# A nanobody against an Emcibacter nuclear transport factor 2 family protein

Our target is a nuclear transport factor 2 family protein from Emcibacter: MTIMTDKNLTETLVALEHRLLEAGATACAATFAELLHDDFVEIGKSGRRFVKSDFPEALSGPAPAVSLSDPELRPVTDTLALLLYTTTVTGRDGHIASQARRSSLWQLTDGRWQMIFHQGTPAGIT

We start from this nanobody: QVQLQESGGGLVQPGGSLRLSCTASESISSFDYLGWYRQISGKERELVARINTLDGRIDYSDSVKGRFTITRDNTKNTVYLQMNSLKRGDTAVYYCNAATFDPFRWINIWGQGTQVTVSS

This is the structural model for those sequences.
Amino acid sequence: MTIMTDKNLTETLVALEHRLLEAGATACAATFAELLHDDFVEIGKSGRRFVKSDFPEALSGPAPAVSLSDPELRPVTDTLALLLYTTTVTGRDGHIASQARRSSLWQLTDGRWQMIFHQGTPAGIT
Amino acid sequence: QVQLQESGGGLVQPGGSLRLSCTASESISSFDYLGWYRQISGKERELVARINTLDGRIDYSDSVKGRFTITRDNTKNTVYLQMNSLKRGDTAVYYCNAATFDPFRWINIWGQGTQVTVSS
């Protein structure tokens, strides 16, 4: 049994999400190798499927500013947790470029949390 | 892998018109930005026109406002650039661009470019 409460686990996984966001912004391969499970799958906004070897993407310009808000933890088992949150991407002019609702599935394997699944859904004025 | 295919470039006289097309291999409604950039020889690539798909806002560079119009057709996965009243200074390679945030990477996709030459 872990000693972590749901609040502590939420904070832990949010910190790992921030590490992945920073790794994407800097094209840091070591962080993706550490935090993505070998079976990792992401379904992108376009419906395109990505796997672990697709990360990081080579940068094609300055990364946008990204914020994470409204995290909600959904424990599934002692070793599997769903994290829900919203991202807001802001362009260089300070204008909101996009918002998305996100789901990440985190798995505890050999004492460490790794992301095994991620999906983003566009959020907008509807 | 998403691909962008430009067409419609060519040689035109000053004051003439051209219409550029960019067809995507996947739905264009899933991107955050759709746009056209150009690279004038000896200069860096610069924005010409861009659609923000969240709110429909369109940005034009000052040099093309009133002369160029960007549009899209989601059913054909195509973005258009209507270029009117062309000037010699519009001579450039024009690139289609589609961009979106996937949460741990910035996806920024470019076409191969199409040459527009404005010459008398």

The nanobody's CDR3 reaches a hydrophobic patch that includes the target's L20, L21, F32, F55 and M115, with E42 and K45 nearby. CDR1 and CDR2 lie along the target's H95 to S98. Numbering runs sequentially along each chain, without an antibody scheme.

All the structures here, and all the effects on binding, are computed predictions rather than measurements. Each design makes its changes to the working design, the best one so far.

## CDR3 and the hydrophobic patch

We begin with F104S, in CDR3, which is expected to be a weaker binder. The phenylalanine rests against the target's L20, L21, F32, F55, M115 and H118. A small, polar serine probably cannot fill that space, and the nanobody gets no reliable placement.

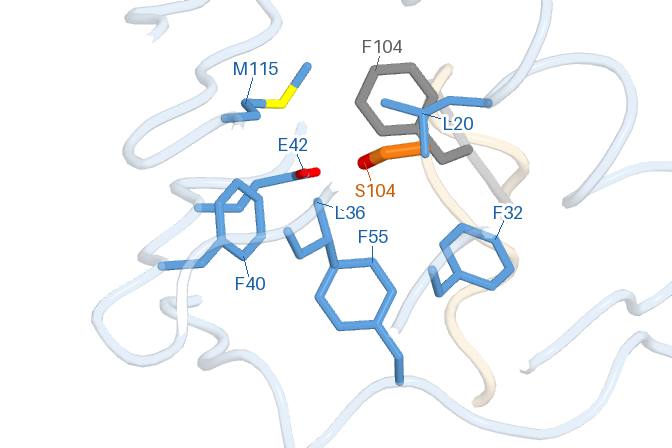
F104S near the target's L20, F32, F55 and M115, with the old side chain gray, the new one orange and target residues blue. These views use one predicted model apiece and draw its polar contacts as dashes; the text counts only contacts that most of the models share.

Changing F101S and R105H together leaves predicted binding about the same. In CDR3, F101 touches the target's V66 and V89, while R105 lies on F50 and F55 and forms a salt bridge with E57. The variant's placement is uncertain, so we cannot call those contacts dispensable. We keep the starting design.

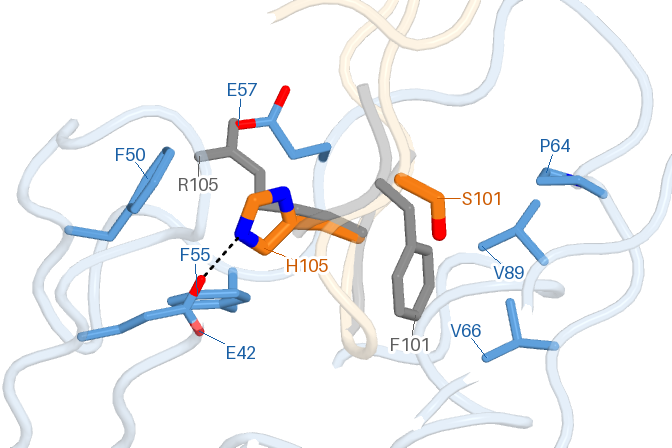
R105H and F101S, with the target's F50, F55, E57, V66 and V89.

## The H95 and K45 regions

With R57E in CDR2 and T100Y in CDR3, we again expect a binder of similar strength. The glutamate trades a hydrogen bond to the target's H95 for a salt bridge with R92, but sits near the negative D93. The tyrosine packs against the target's K45 and S46, where threonine hardly reached, while the binder's Y33 leaves A97. Gains and losses may cancel, and neither change stays.

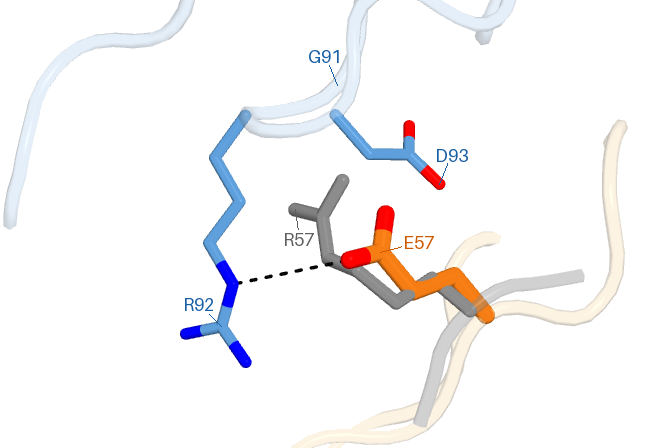
R57E beside the target's R92 and D93, with the old binder laid onto the new pose.

Next come D55S in CDR2 and D102E in CDR3, and this design is expected to be a stronger binder. Position 55 goes from grazing the target's H95 to having no lasting contact. The longer acid at 102 remains near the target's E42 but now hydrogen-bonds to the K45 backbone. That reach is a plausible reason, though the changes arrive together. This becomes the working design.

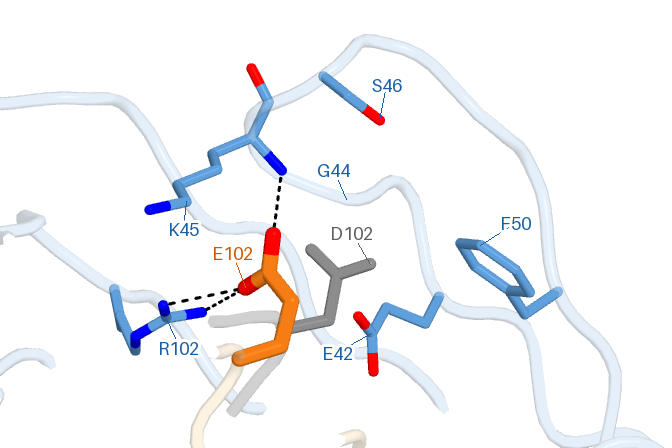
D102E among the target's E42, G44, K45 and S46.

From F104G with N108D, both in CDR3, we expect a weaker binder. Glycine leaves no side chain for the hydrophobic patch, and aspartate replaces an asparagine that hydrogen-bonds to the target's S60. No dependable pose emerges. The earlier serine makes position 104 the likely cause, without clearing N108D.

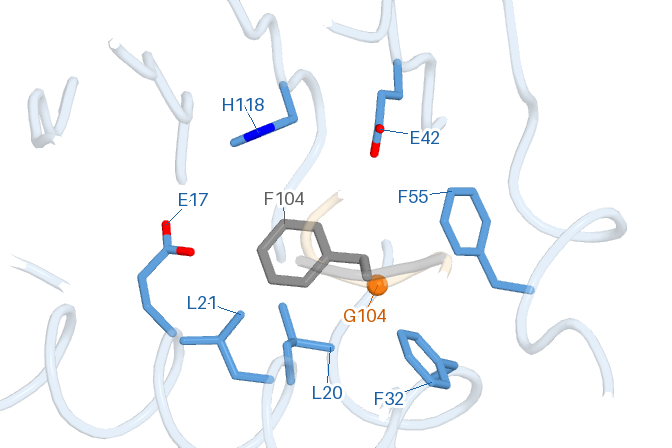
F104G, with the target's L20, L21, F32 and F55.

S55R and R57P, in CDR2, make little difference to predicted binding. The new arginine takes over packing against the target's H95, while the proline touches D93. The binder's N52 loses its hydrogen bond to the I96 backbone, and its R50 gains one to the P62 backbone. This looks like an even exchange, and we leave it behind.

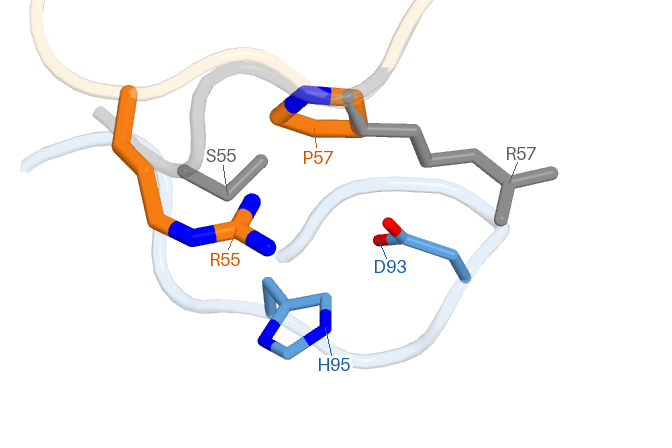
R57P and S55R near the target's D93 and H95, with the old binder laid onto the new pose.

Back in CDR3, E102W with R105M is expected to be a much weaker binder. We lose the glutamate that bonds to the target's K45 backbone and the arginine lying across F50, F55 and E57. Two hydrophobic replacements may suit this partly polar surface poorly, but with no trustworthy pose we cannot divide the blame.

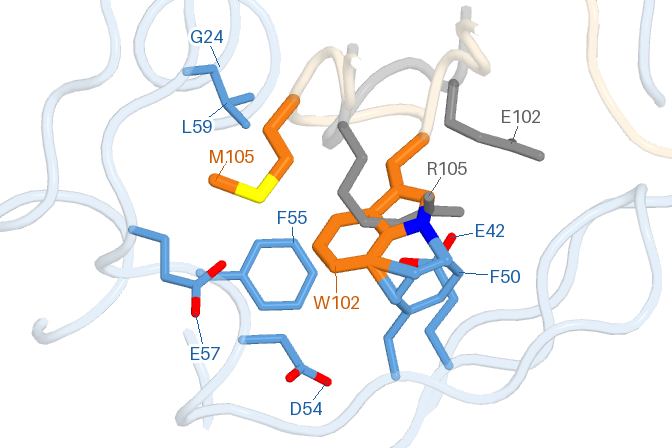
R105M and E102W, with the target's E42, F50, F55 and E57.

For L54I with R57Y, in CDR2, the prediction is essentially unchanged. Isoleucine keeps the contact with the target's I125 but gives up A97 and S98. Tyrosine lies against D93 and H95 without the arginine's hydrogen bond. The working design stays as it is.

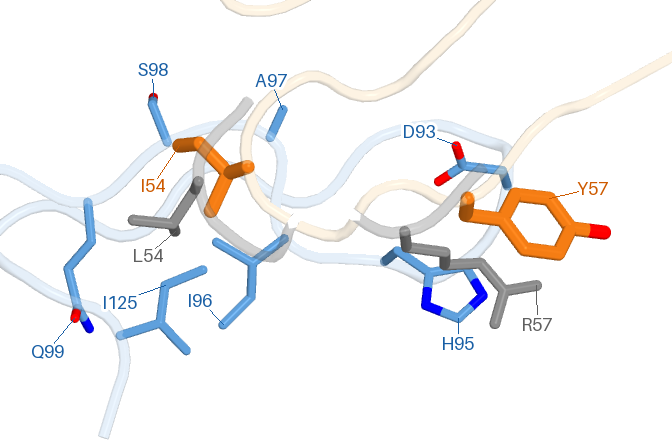
L54I and R57Y along the target's D93, H95, A97, S98 and I125.

## Where CDR1 and CDR3 meet the target

Now take D32E in CDR1 and F104W in CDR3, a design expected to be a stronger binder. Glutamate keeps the salt bridge to the target's K45 and the hydrogen bond to S98, and adds packing against A97 and S98. Tryptophan extends across the hydrophobic patch to L36 and F40, though it leaves H118. Better filling at either place could account for the gain. We carry both forward.

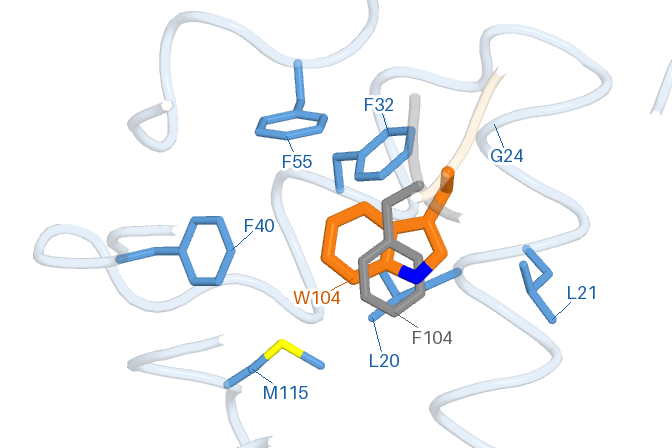
F104W among the target's L20, L21, F32, F40, F55 and M115.

E32F with L54M gives what is expected to be a far weaker binder, with no convincing placement. Phenylalanine can neither pair with the target's K45 nor hydrogen-bond to S98 as glutamate does. Methionine replaces a CDR2 leucine resting on I96, A97 and I125. The lost salt bridge is a natural suspect, but it is not tested alone.

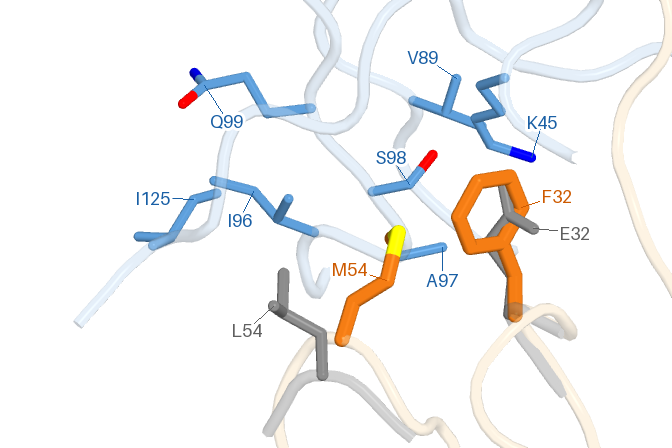
E32F and L54M near the target's K45, A97, S98 and I125, with the variant laid onto the earlier design's pose.

E102D and W104F restore the original CDR3 residues, and we expect a weaker binder. Aspartate still reaches the target's K45 backbone, but lacks the hydrogen bonds to S46 and packing on F50 that glutamate now makes. Phenylalanine regains H118 but gives up L36 and F40. Since E32 remains, this supports the larger CDR3 pair without separating its members.

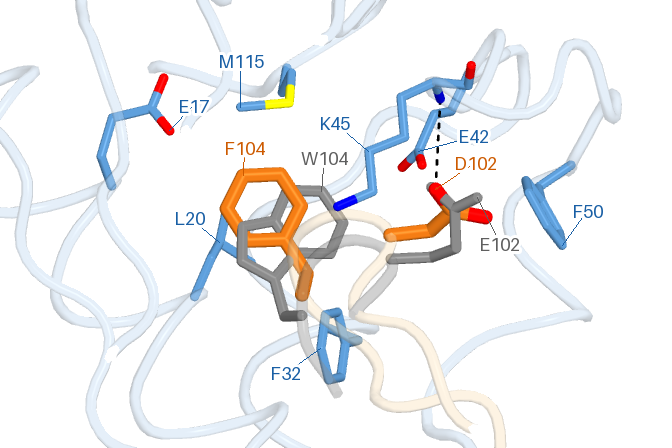
W104F and E102D, with the target's L20, F32, E42, K45 and F50.

A binder of roughly equal strength is predicted for D59F in CDR2 with N108H in CDR3. Phenylalanine removes a negative charge near the target's D93 but finds no steady partner. Histidine still hydrogen-bonds to S60, through that residue's backbone. Neither change is kept.

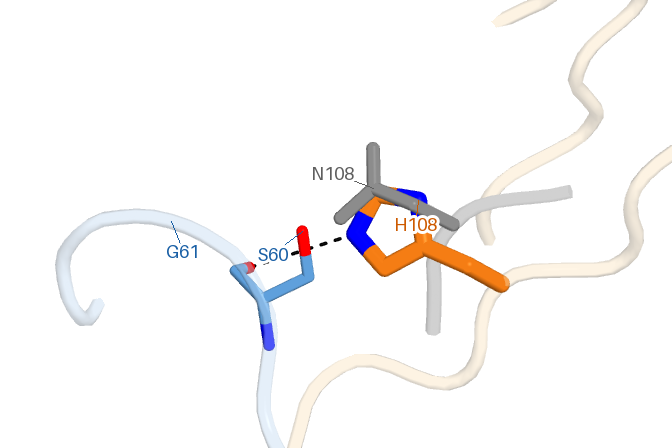
N108H beside the target's S60 and G61.

E102W on its own is expected to make a weaker binder. Tryptophan packs on the target's F50 and hydrogen-bonds to E42, removing the like-charge pairing there. But the glutamate's bonds to K45 and S46 disappear, as does the bond from the binder's E32 to S98. Those polar links apparently matter more than the relief from repulsion.

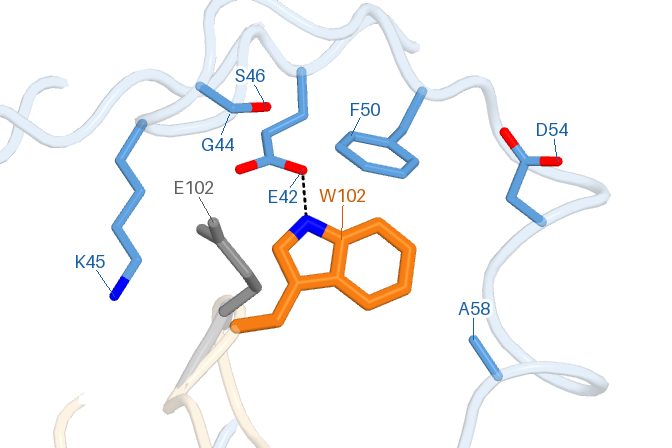
E102W among the target's E42, K45, S46 and F50.

With Y33I, in CDR1, we expect a much weaker binder. Tyrosine packs against the target's A97, and the isoleucine variant cannot be placed with confidence. That modest contact hardly explains so large an effect. Perhaps the ring also supports the nanobody's own loops.

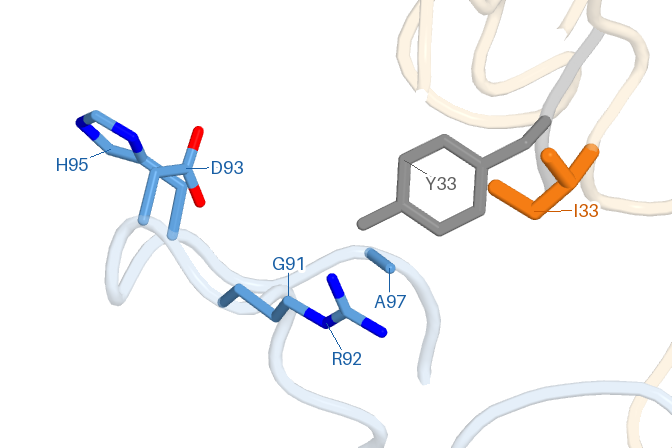
Y33I, with the target's H95 and A97.

## CDR2 along H95 to A97

R57A leaves expected binding about where it is. Alanine still touches the target's H95 but cannot make the arginine's hydrogen bond. Together with the glutamate, proline and tyrosine designs, this suggests that position 57 is permissive. The working design keeps its arginine.

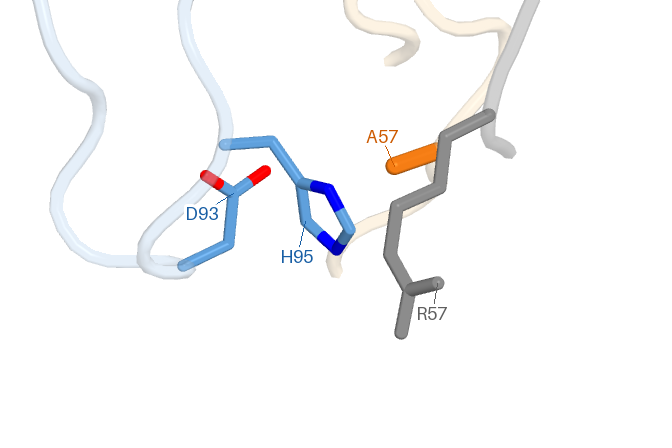
R57A beside the target's D93 and H95.

For L54Q, the predicted strength is likewise similar. Glutamine retains the leucine's contacts with the target's A97 and I125 and loses I96. This spot seems to accept a polar side chain of comparable size, but we stay with leucine.

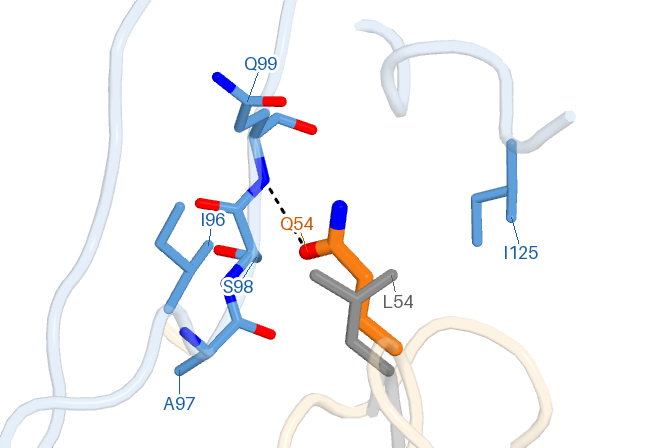
L54Q near the target's I96, A97 and I125.

## The CDR3 loop around position 104

W106Y is expected to be a weaker binder. Tryptophan lies against the target's P64 and V89, whereas tyrosine holds no consistent contact. The smaller ring probably cannot span these nonpolar residues.

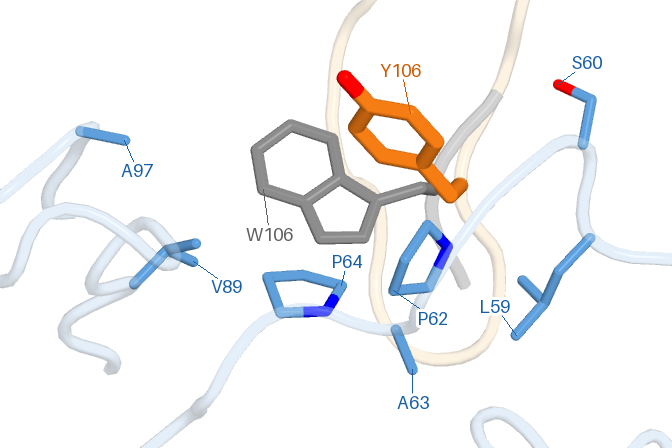
W106Y, with the target's A63, P64 and V89.

From P103A, we expect a much stronger binder. Proline touches the target's R102 and H118, while alanine packs against F50 and F55 instead. Around it, the binder's W104 loses L36 but gains H118 and a hydrogen bond to the target's E42. The binder's E102 no longer crowds E42, and W106 reaches A63. Removing proline's rigid ring plausibly lets the loop settle more comfortably. We keep this change.

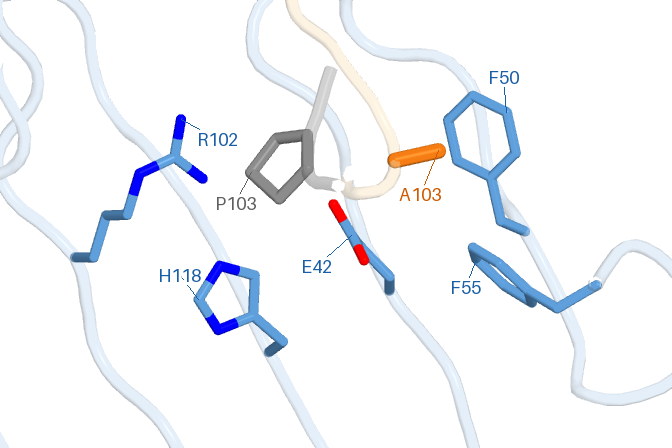
P103A among the target's E42, F50, F55, R102 and H118.

## The whole interface

That last design is the best overall. It carries D32E, D55S, D102E, P103A and F104W, has a confidently modelled interface, and is expected to be a far stronger binder than the start.

Its sequence is: QVQLQESGGGLVQPGGSLRLSCTASESISSFEYLGWYRQISGKERELVARINTLSGRIDYSDSVKGRFTITRDNTKNTVYLQMNSLKRGDTAVYYCNAATFEAWRWINIWGQGTQVTVSS

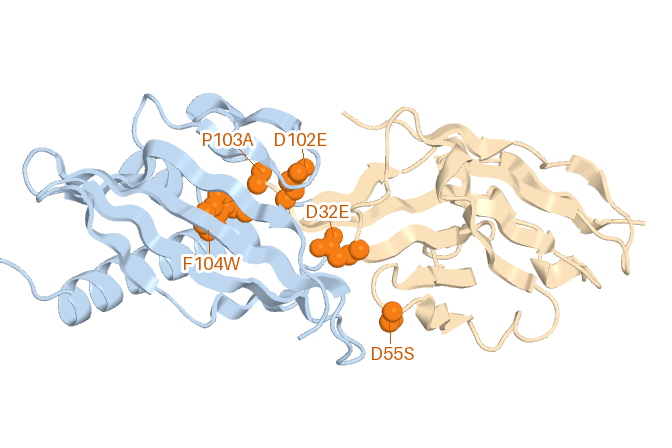
The whole final complex, with the target pale blue, the binder pale orange and the side chains that differ from the start as orange spheres.

So what does this target want? The predictions favor a large aromatic at binder position 104, filling the patch around the target's L20, L21, F32, F55 and M115. They favor alanine over proline at 103, and tryptophan at 106 against the target's P64. They also favor glutamate at 102 for the target's K45 and S46, an acid at 32 for K45 and S98, and tyrosine at 33. The evidence for position 32, and for tryptophan over phenylalanine at 104, comes only from paired changes.

Binder positions 54 and 57 appear tolerant, with no predicted gain from the replacements tried. The predictions argue against a small residue at 104, tryptophan at 102, tyrosine at 106 and isoleucine at 33, and, less certainly, against losing the charge at 32.